Biochemist: The target is the MepB protein from Bacillota, possibly just one domain of it: MDDKNFIRYIGDYRVHDSSIETILQNEDIIQVYLISNENEKIIVTFIDVKSMKSNRPEGMILYSISEMKEQPPFRKFIFVNWDEDNDASLEIIAKDCIFNN

The starting binder is a nanobody of 124 residues: QVQLQESGGGLVQTGGSLRLSCKASGRTSWLLVRAWSRQAPGKQREFVASINLLNGRPYYSGSVKGRFTVSRDNAKETVYLQMNDLKPEDSAVYYCAASNTWTADASEIEYDYWGRGTQVTVSS

Predicted starting complex, target first:
């Protein structure tokens, strides 16, 4: 991960070792559904989404959700793959991110 | 790797209709957008229509809006272009395309996967 562009981790400890269950999109709102290693369901909601880029995101096991520097008013969010040898990825650029249980 | 195969092109009279199909195979579960473009001889390729694969929302160029309809069947990995009220200006090779990137401004989407094209010819 590029530390000089890193801003913060999104969410709490449950994000680590969680997996992406599904992604839903209604217009420019995207909801990413996670399931924790304790089988708790977690929803991460992105508001006013400018773009999404994906490569095999469903089933990806997360190290983190990391916010990286982006041109305001947009924020860049990377779902960081736990497995360095796996090319799965998900990147979202949006104005806002809401972490709900 | 994604492969796209168009079908349904042909010769039709002005005012007629055609339905194009595009079947995707390979690593299709990552695709977020499918689209149709066309190219007439001596002209640049132009955008026709796109569809968001997650929610089914279409987007159309001004030249075809109201006459063409894009749709999808995710279970068959197939998108369709229903072309009605065809005009000689619609004659072109029609290409389907796909992307694993979605953007809110559909004109900014870049497509990495393209089909071989299918010829549509509209006679007077």

Where does it sit?

Structural biologist: On the target's strands and loops around residues 23 to 30 and 49 to 58. The nanobody's CDR3 loop pairs backbone to backbone with target K50, M52 and S54. CDR1 lies along target M52 to R56, and CDR2 meets target Q25 and E27. Numbering is sequential along each chain and follows no antibody scheme. All the structures and outcomes here are computed, not measured by experiment.

Biochemist: Would W to F at binder position 102 disrupt binding?

Structural biologist: Yes, severe disruption is predicted. In CDR3, W102 rests against target Q25, V49 and S51, and its backbone hydrogen-bonds to that of target M52. With phenylalanine, no reliable binding arrangement emerges, suggesting that a smaller aromatic ring cannot cover this surface.

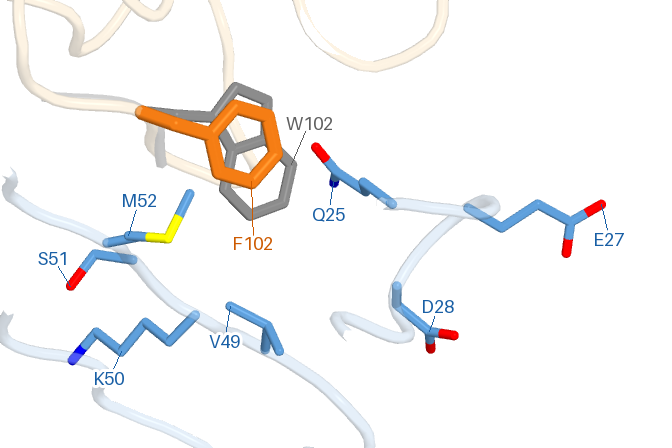
W to F at position 102, with the old side chain gray, the new one orange, and target residues including Q25, V49, S51 and M52 blue. In every panel, a dashed line is a polar contact in that particular model; a bond that most other predictions lack is treated as absent in the text.

Biochemist: Does W to G at position 102 improve recognition?

Structural biologist: No, predicted recognition is far worse, and the binder has no well-defined placement. Glycine could still form the backbone bond in principle, but it removes the whole ring and probably loosens the loop.

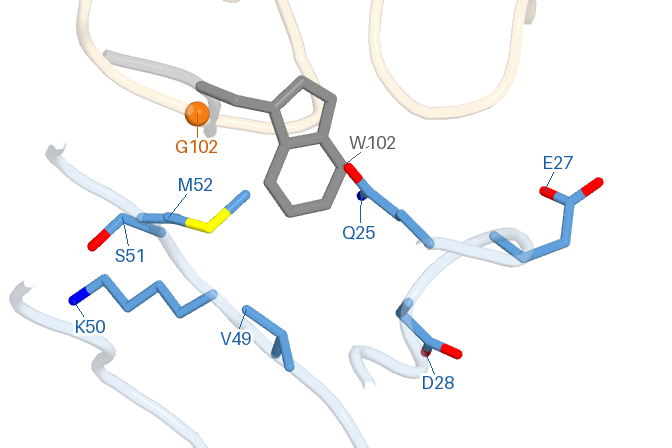
W to G at position 102, laid onto the earlier design's pose, near target Q25, V49, S51 and M52.

Biochemist: My colleague thinks N to I at position 100 would be expected to weaken binding. Is that true?

Structural biologist: No, it is predicted to bind more strongly, and this design becomes the current lead. Isoleucine gives up asparagine's side-chain hydrogen bond to the backbone of target S54, but keeps the bond between the backbones and lies against target K53. Binder L32 also gains contact with target S54. A beta-branched, nonpolar residue plausibly suits both the strand pairing and the hydrocarbon stem of that lysine.

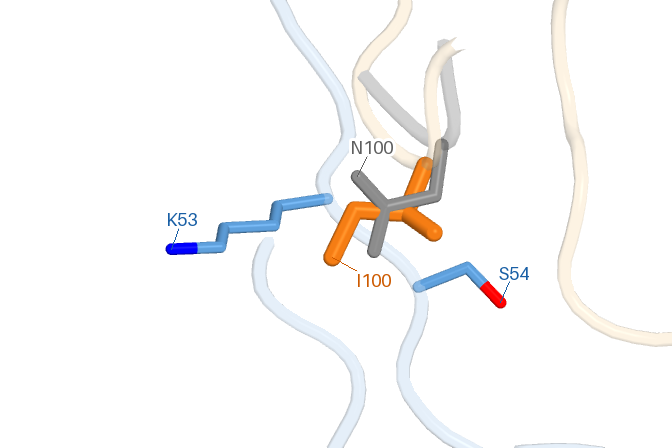
N to I at position 100, beside target K53 and S54.

Biochemist: Would T to S at position 101 be expected to bind less well than the current lead?

Structural biologist: Yes, much weaker binding is predicted. Binder T101 only grazes target M52 and K53, yet serine leaves the complex without a dependable structure. Those light contacts don't explain the loss; perhaps threonine's branching helps keep CDR3 extended.

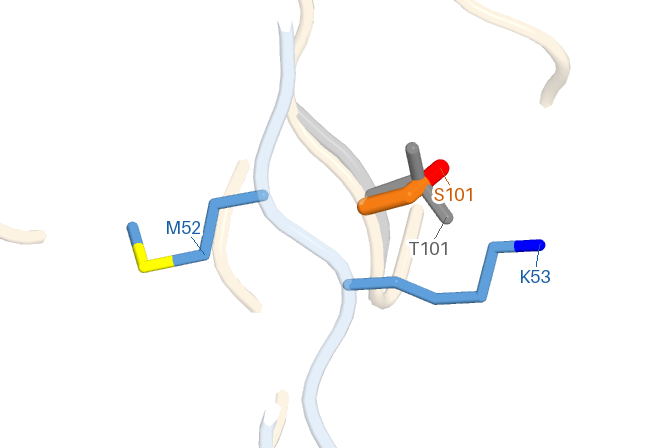
T to S at position 101, beside target M52 and K53.

Biochemist: I to K at position 100: good idea or bad idea for binding?

Structural biologist: Bad idea; predicted binding drops. The backbone bond to target S54 survives, but the packing against target K53 goes. Placing a flexible, positive side chain near another lysine may also be unfavorable.

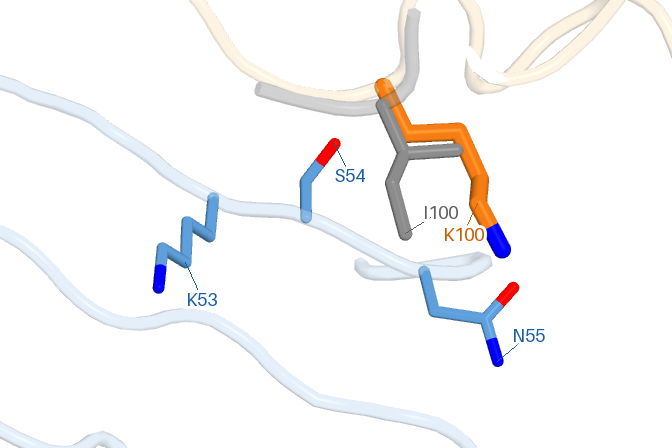
I to K at position 100, with target K53, S54 and N55.

Biochemist: Would N to L at position 52 disrupt binding?

Structural biologist: Yes, modelled binding weakens. In CDR2, N52 hydrogen-bonds to target Q25, whereas leucine can only lean against it. Elsewhere, binder S29 gains contacts with target N55 and R56, and the binder's own N55 bonds to target Q25, while binder W30, L32 and L54 lose packing. The polar partner seems preferable here, though these shifts blur the cause.

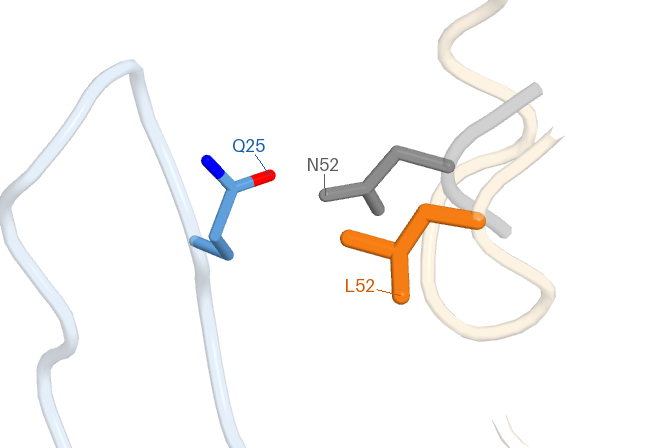
N to L at position 52, facing target Q25.

Biochemist: Does L to A at position 54 confer better recognition?

Structural biologist: No, computed recognition falls sharply. Binder L54 sits against target Q25 in the current lead, and the alanine design finds no convincing fit. A lone methyl group probably cannot reach the target.

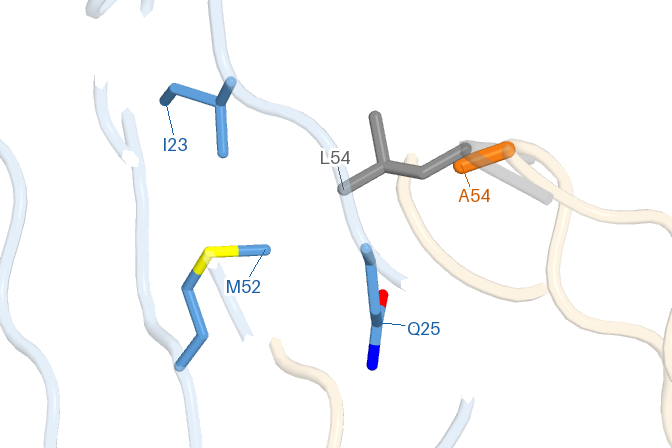
L to A at position 54, near target I23, Q25 and M52.

Biochemist: My colleague expects L to F at position 54 to bind more poorly than the current lead. What is your opinion?

Structural biologist: The prediction agrees, by a wide margin. Where leucine meets target Q25, phenylalanine yields no trustworthy complex. More hydrophobic bulk apparently isn't enough, and a rigid ring may be the wrong shape.

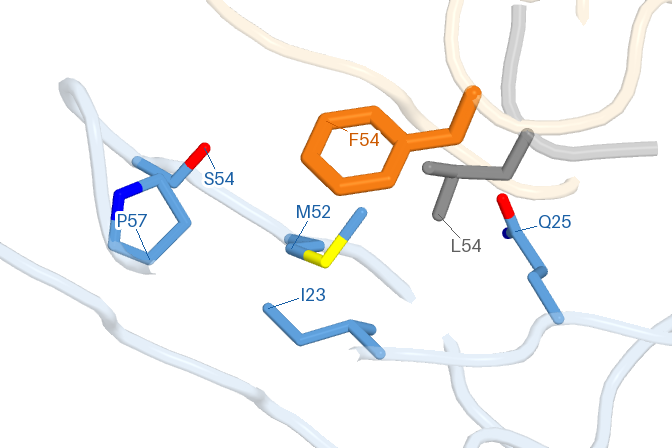
L to F at position 54, near target I23, Q25, M52, S54 and P57.

Biochemist: Would one expect I to L at position 100 to bind less well?

Structural biologist: Yes, weaker binding is expected. Leucine keeps the backbone bond to target S54 but loses the packing on target K53, and binder L32 loses its contact with target S54. Since the two side chains are isomers, this points to shape, with branching next to the backbone apparently fitting better.

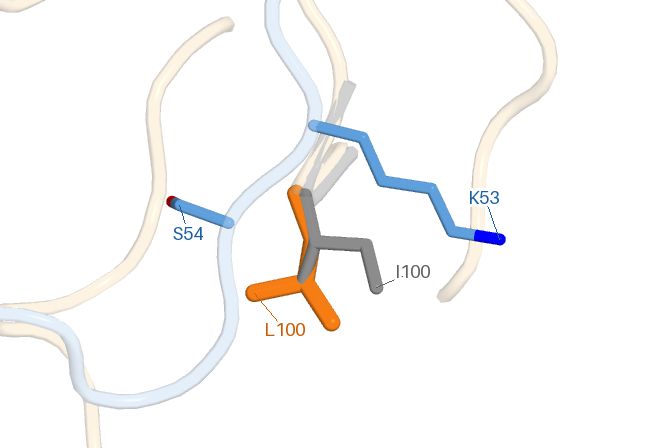
I to L at position 100, beside target K53 and S54.

Biochemist: And L to F at position 32, good idea or bad?

Structural biologist: Bad; predicted binding drops steeply. In CDR1, L32 nestles against target M52, K53 and S54, on the strand that CDR3 pairs with. With phenylalanine the binder cannot be placed reliably, perhaps because the ring crowds that pairing.

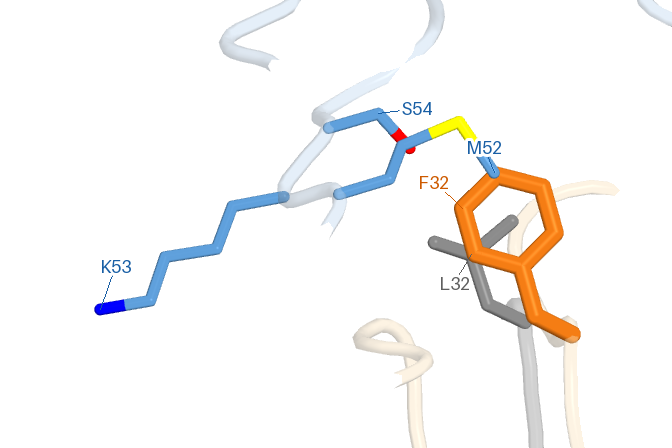
L to F at position 32, with target M52, K53 and S54.

Biochemist: Would W to R at position 30 disrupt binding?

Structural biologist: No, it enhances predicted binding, and R30 joins I100 in the current lead. W30 lies against target R56, whereas arginine lies against target N55. Binder S29 now hydrogen-bonds to target N55 and packs against R56, and binder T101 settles onto target K53. In exchange, binder L32, L54 and I100 lose packing with target S54, Q25 and K53, respectively. A flexible, polar side chain may let CDR1 sit better on this polar patch, so the gain could come from the overall adjustment.

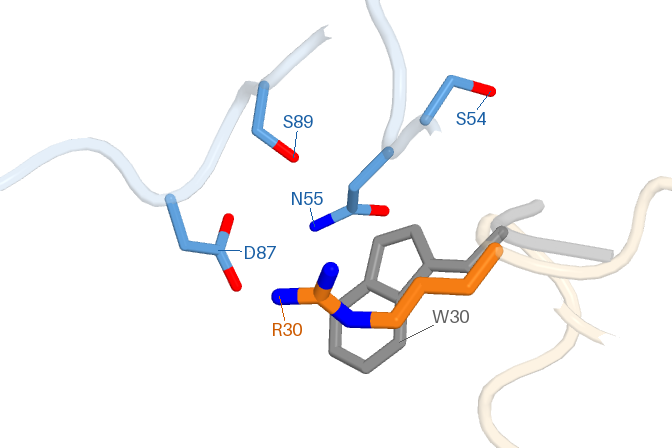
W to R at position 30, with the old binder laid onto the new pose, near target S54, N55, D87 and S89.

Biochemist: Does S to G at position 29 improve recognition?

Structural biologist: No, modelled recognition is much worse. Serine's hydrogen bond to target N55 disappears, and its packing against target R56 dwindles to a faint touch. Binder R27 also ends up near target R56, bringing positive charges together. The small hydroxyl side chain seems to help position CDR1.

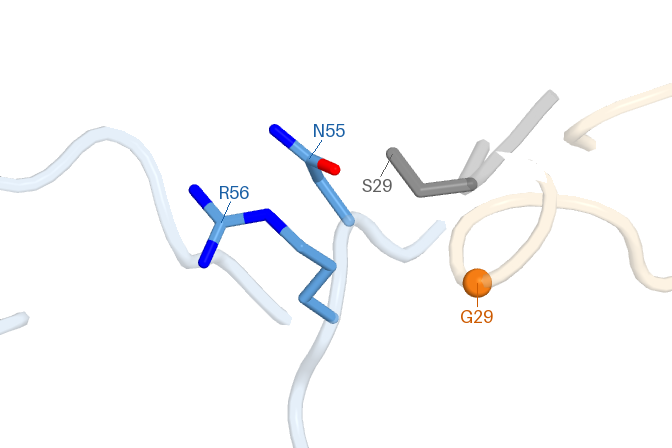
S to G at position 29, beside target N55 and R56.

Biochemist: Is it true, as my colleague suspects, that T to N at position 103 weakens predicted binding?

Structural biologist: Yes, a large loss is predicted. Binder T103 only brushes target K50 and S51, but the asparagine design has no clear docking position. The contacts offer little explanation. As at position 101, threonine may support the shape of the loop.

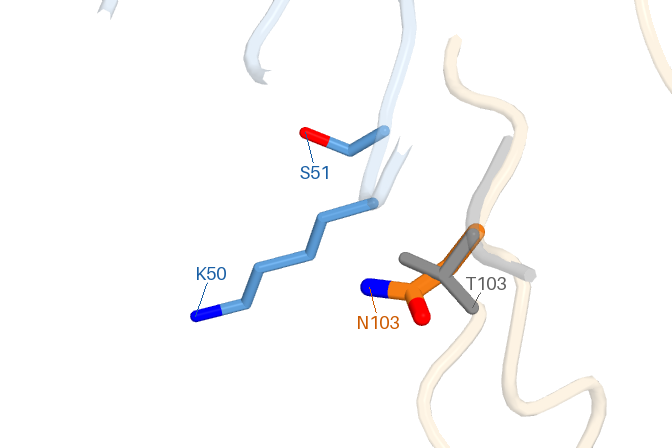
T to N at position 103, beside target K50 and S51.

Biochemist: Would poorer binding be expected with R to H at position 57?

Structural biologist: No, comparable binding is predicted, and the current lead keeps R57. Arginine forms a salt bridge with target E27, while histidine makes no lasting contact. The bridge apparently adds little, as often happens when water competes for the charges.

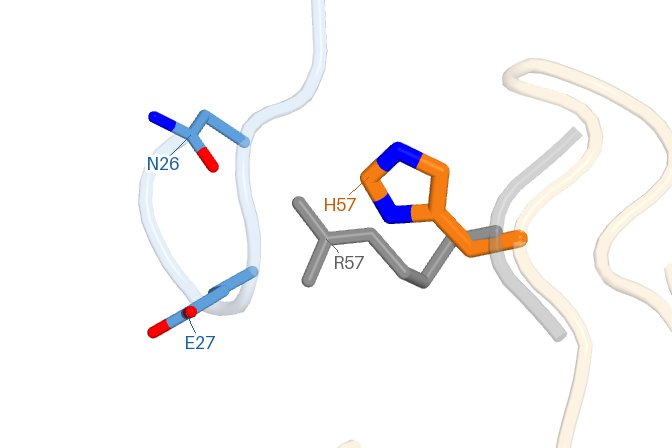
R to H at position 57, near target N26 and E27.

Biochemist: W to V at position 102: good or bad for binding?

Structural biologist: Bad; computed binding falls a long way. Tryptophan spans target Q25, V49 and S51, and valine gives no credible complex. It is hydrophobic and favors strands, but is presumably too short to do the same job.

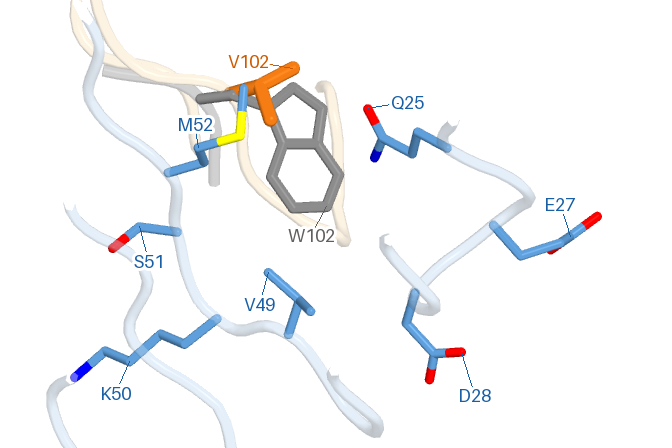
W to V at position 102, with target residues including Q25, V49, S51 and M52.

Biochemist: Would L to R at position 54 disrupt binding?

Structural biologist: No, predicted binding improves, and the substitution joins R30 and I100 in the current lead. By this stage leucine only skims target I23, Q25 and M52. Arginine packs against target I23 and forms a salt bridge with target E58. Its long stem and charged tip seem to suit a nonpolar patch with an acid beyond it, a combination that alanine, leucine and phenylalanine cannot offer.

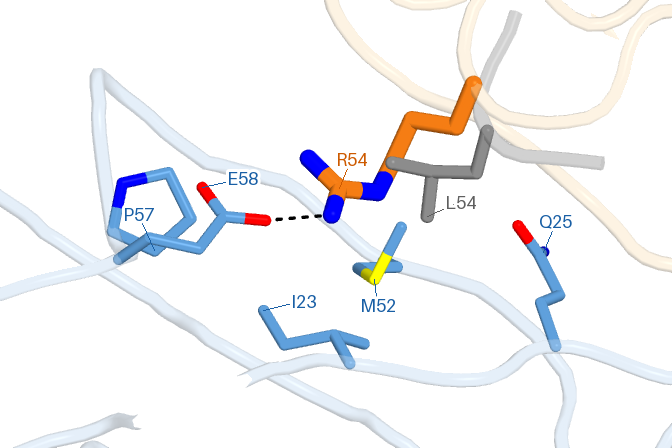
L to R at position 54, with target I23, Q25, M52, P57 and E58.

Biochemist: Does S to K at position 29 give better recognition?

Structural biologist: No, predicted recognition worsens greatly. Serine now hydrogen-bonds to both N55 and R56 of the target. Lysine still touches R56 but makes neither bond. Taken with the glycine design, this suggests that the position needs a hydrogen-bonding group close to the backbone.

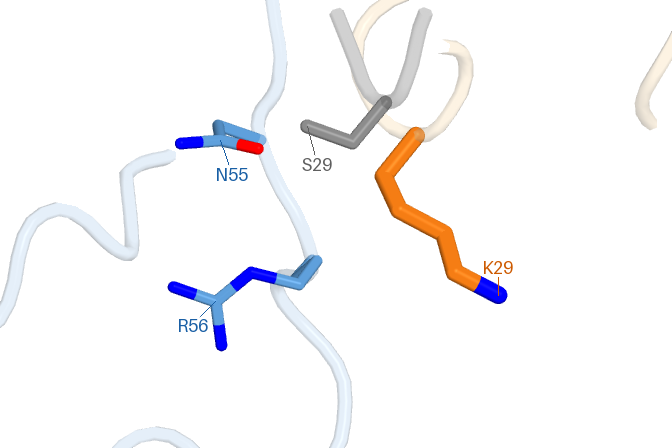
S to K at position 29, beside target N55 and R56.

Biochemist: My colleague expects N to S at binder position 55 to bind more poorly. Do you agree?

Structural biologist: No, predicted binding is comparable, and the current lead stays unchanged. Asparagine hydrogen-bonds to the backbone of target Q25, which the shorter serine hardly reaches. That bond appears dispensable.

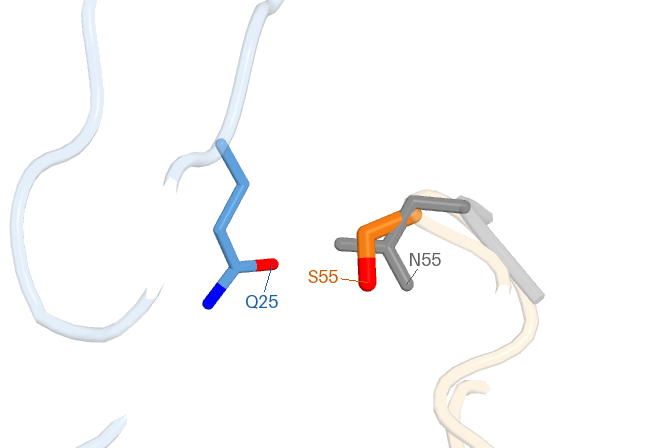
N to S at binder position 55, beside target Q25.

Biochemist: Would one expect W to Q at position 102 to bind less well?

Structural biologist: Yes, far weaker binding is expected. Tryptophan here covers target V49 and S51 and keeps its backbone bond to target M52. With glutamine the binder's placement becomes uncertain, probably because a flexible amide cannot replace a broad, flat ring.

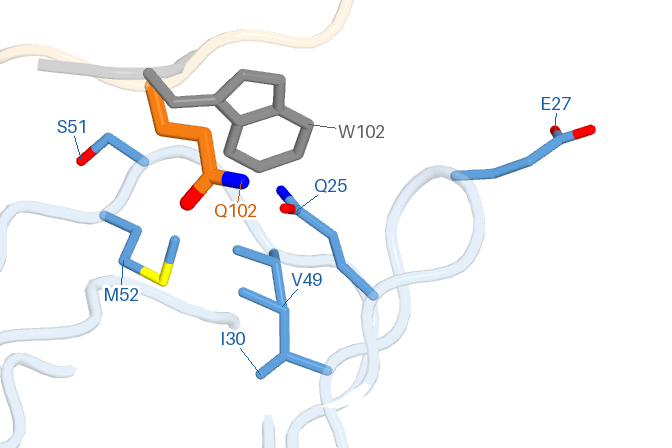
W to Q at position 102, laid onto the earlier design's pose, near target Q25, V49, S51 and M52.

Biochemist: Which design is best overall?

Structural biologist: The one combining N to I at position 100, W to R at position 30 and L to R at position 54. It is predicted to bind far better than the starting nanobody, with a confidently modelled interface. Its sequence is: QVQLQESGGGLVQTGGSLRLSCKASGRTSRLLVRAWSRQAPGKQREFVASINLRNGRPYYSGSVKGRFTVSRDNAKETVYLQMNDLKPEDSAVYYCAASITWTADASEIEYDYWGRGTQVTVSS

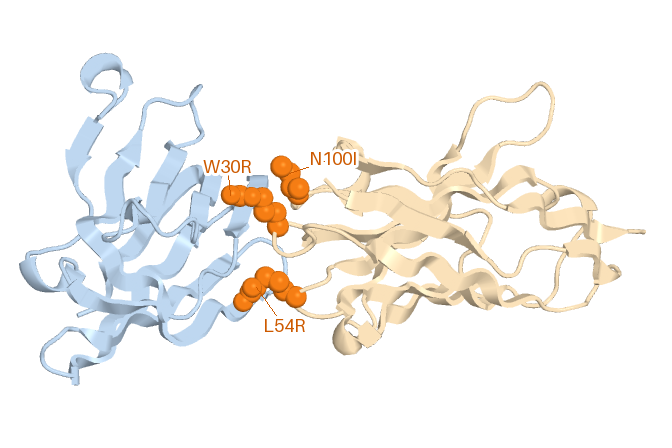
The whole final complex, with the target pale blue, the binder pale orange, and side chains that differ from the start as orange spheres.

Biochemist: So what does this target want from a binder?

Structural biologist: The predictions favor a CDR3 that pairs with the target's strand, through the backbones of binder W102 and A104 and target M52 and K50. They favor tryptophan at 102 amid beta-branched residues: isoleucine at 100 and threonine at 101 and 103. In CDR1, they favor a small hydrogen-bonding serine at 29, arginine over tryptophan at 30, and leucine at 32. In CDR2, they favor asparagine at 52 for target Q25, and arginine at 54 to reach target I23 and E58. Binder positions 55 and 57 look more forgiving.

The changes they argue against are shrinking W102, losing the branching around it, putting phenylalanine at 32 or 54, trimming 54 to alanine, and giving up the hydrogen bonds at 29 or 52.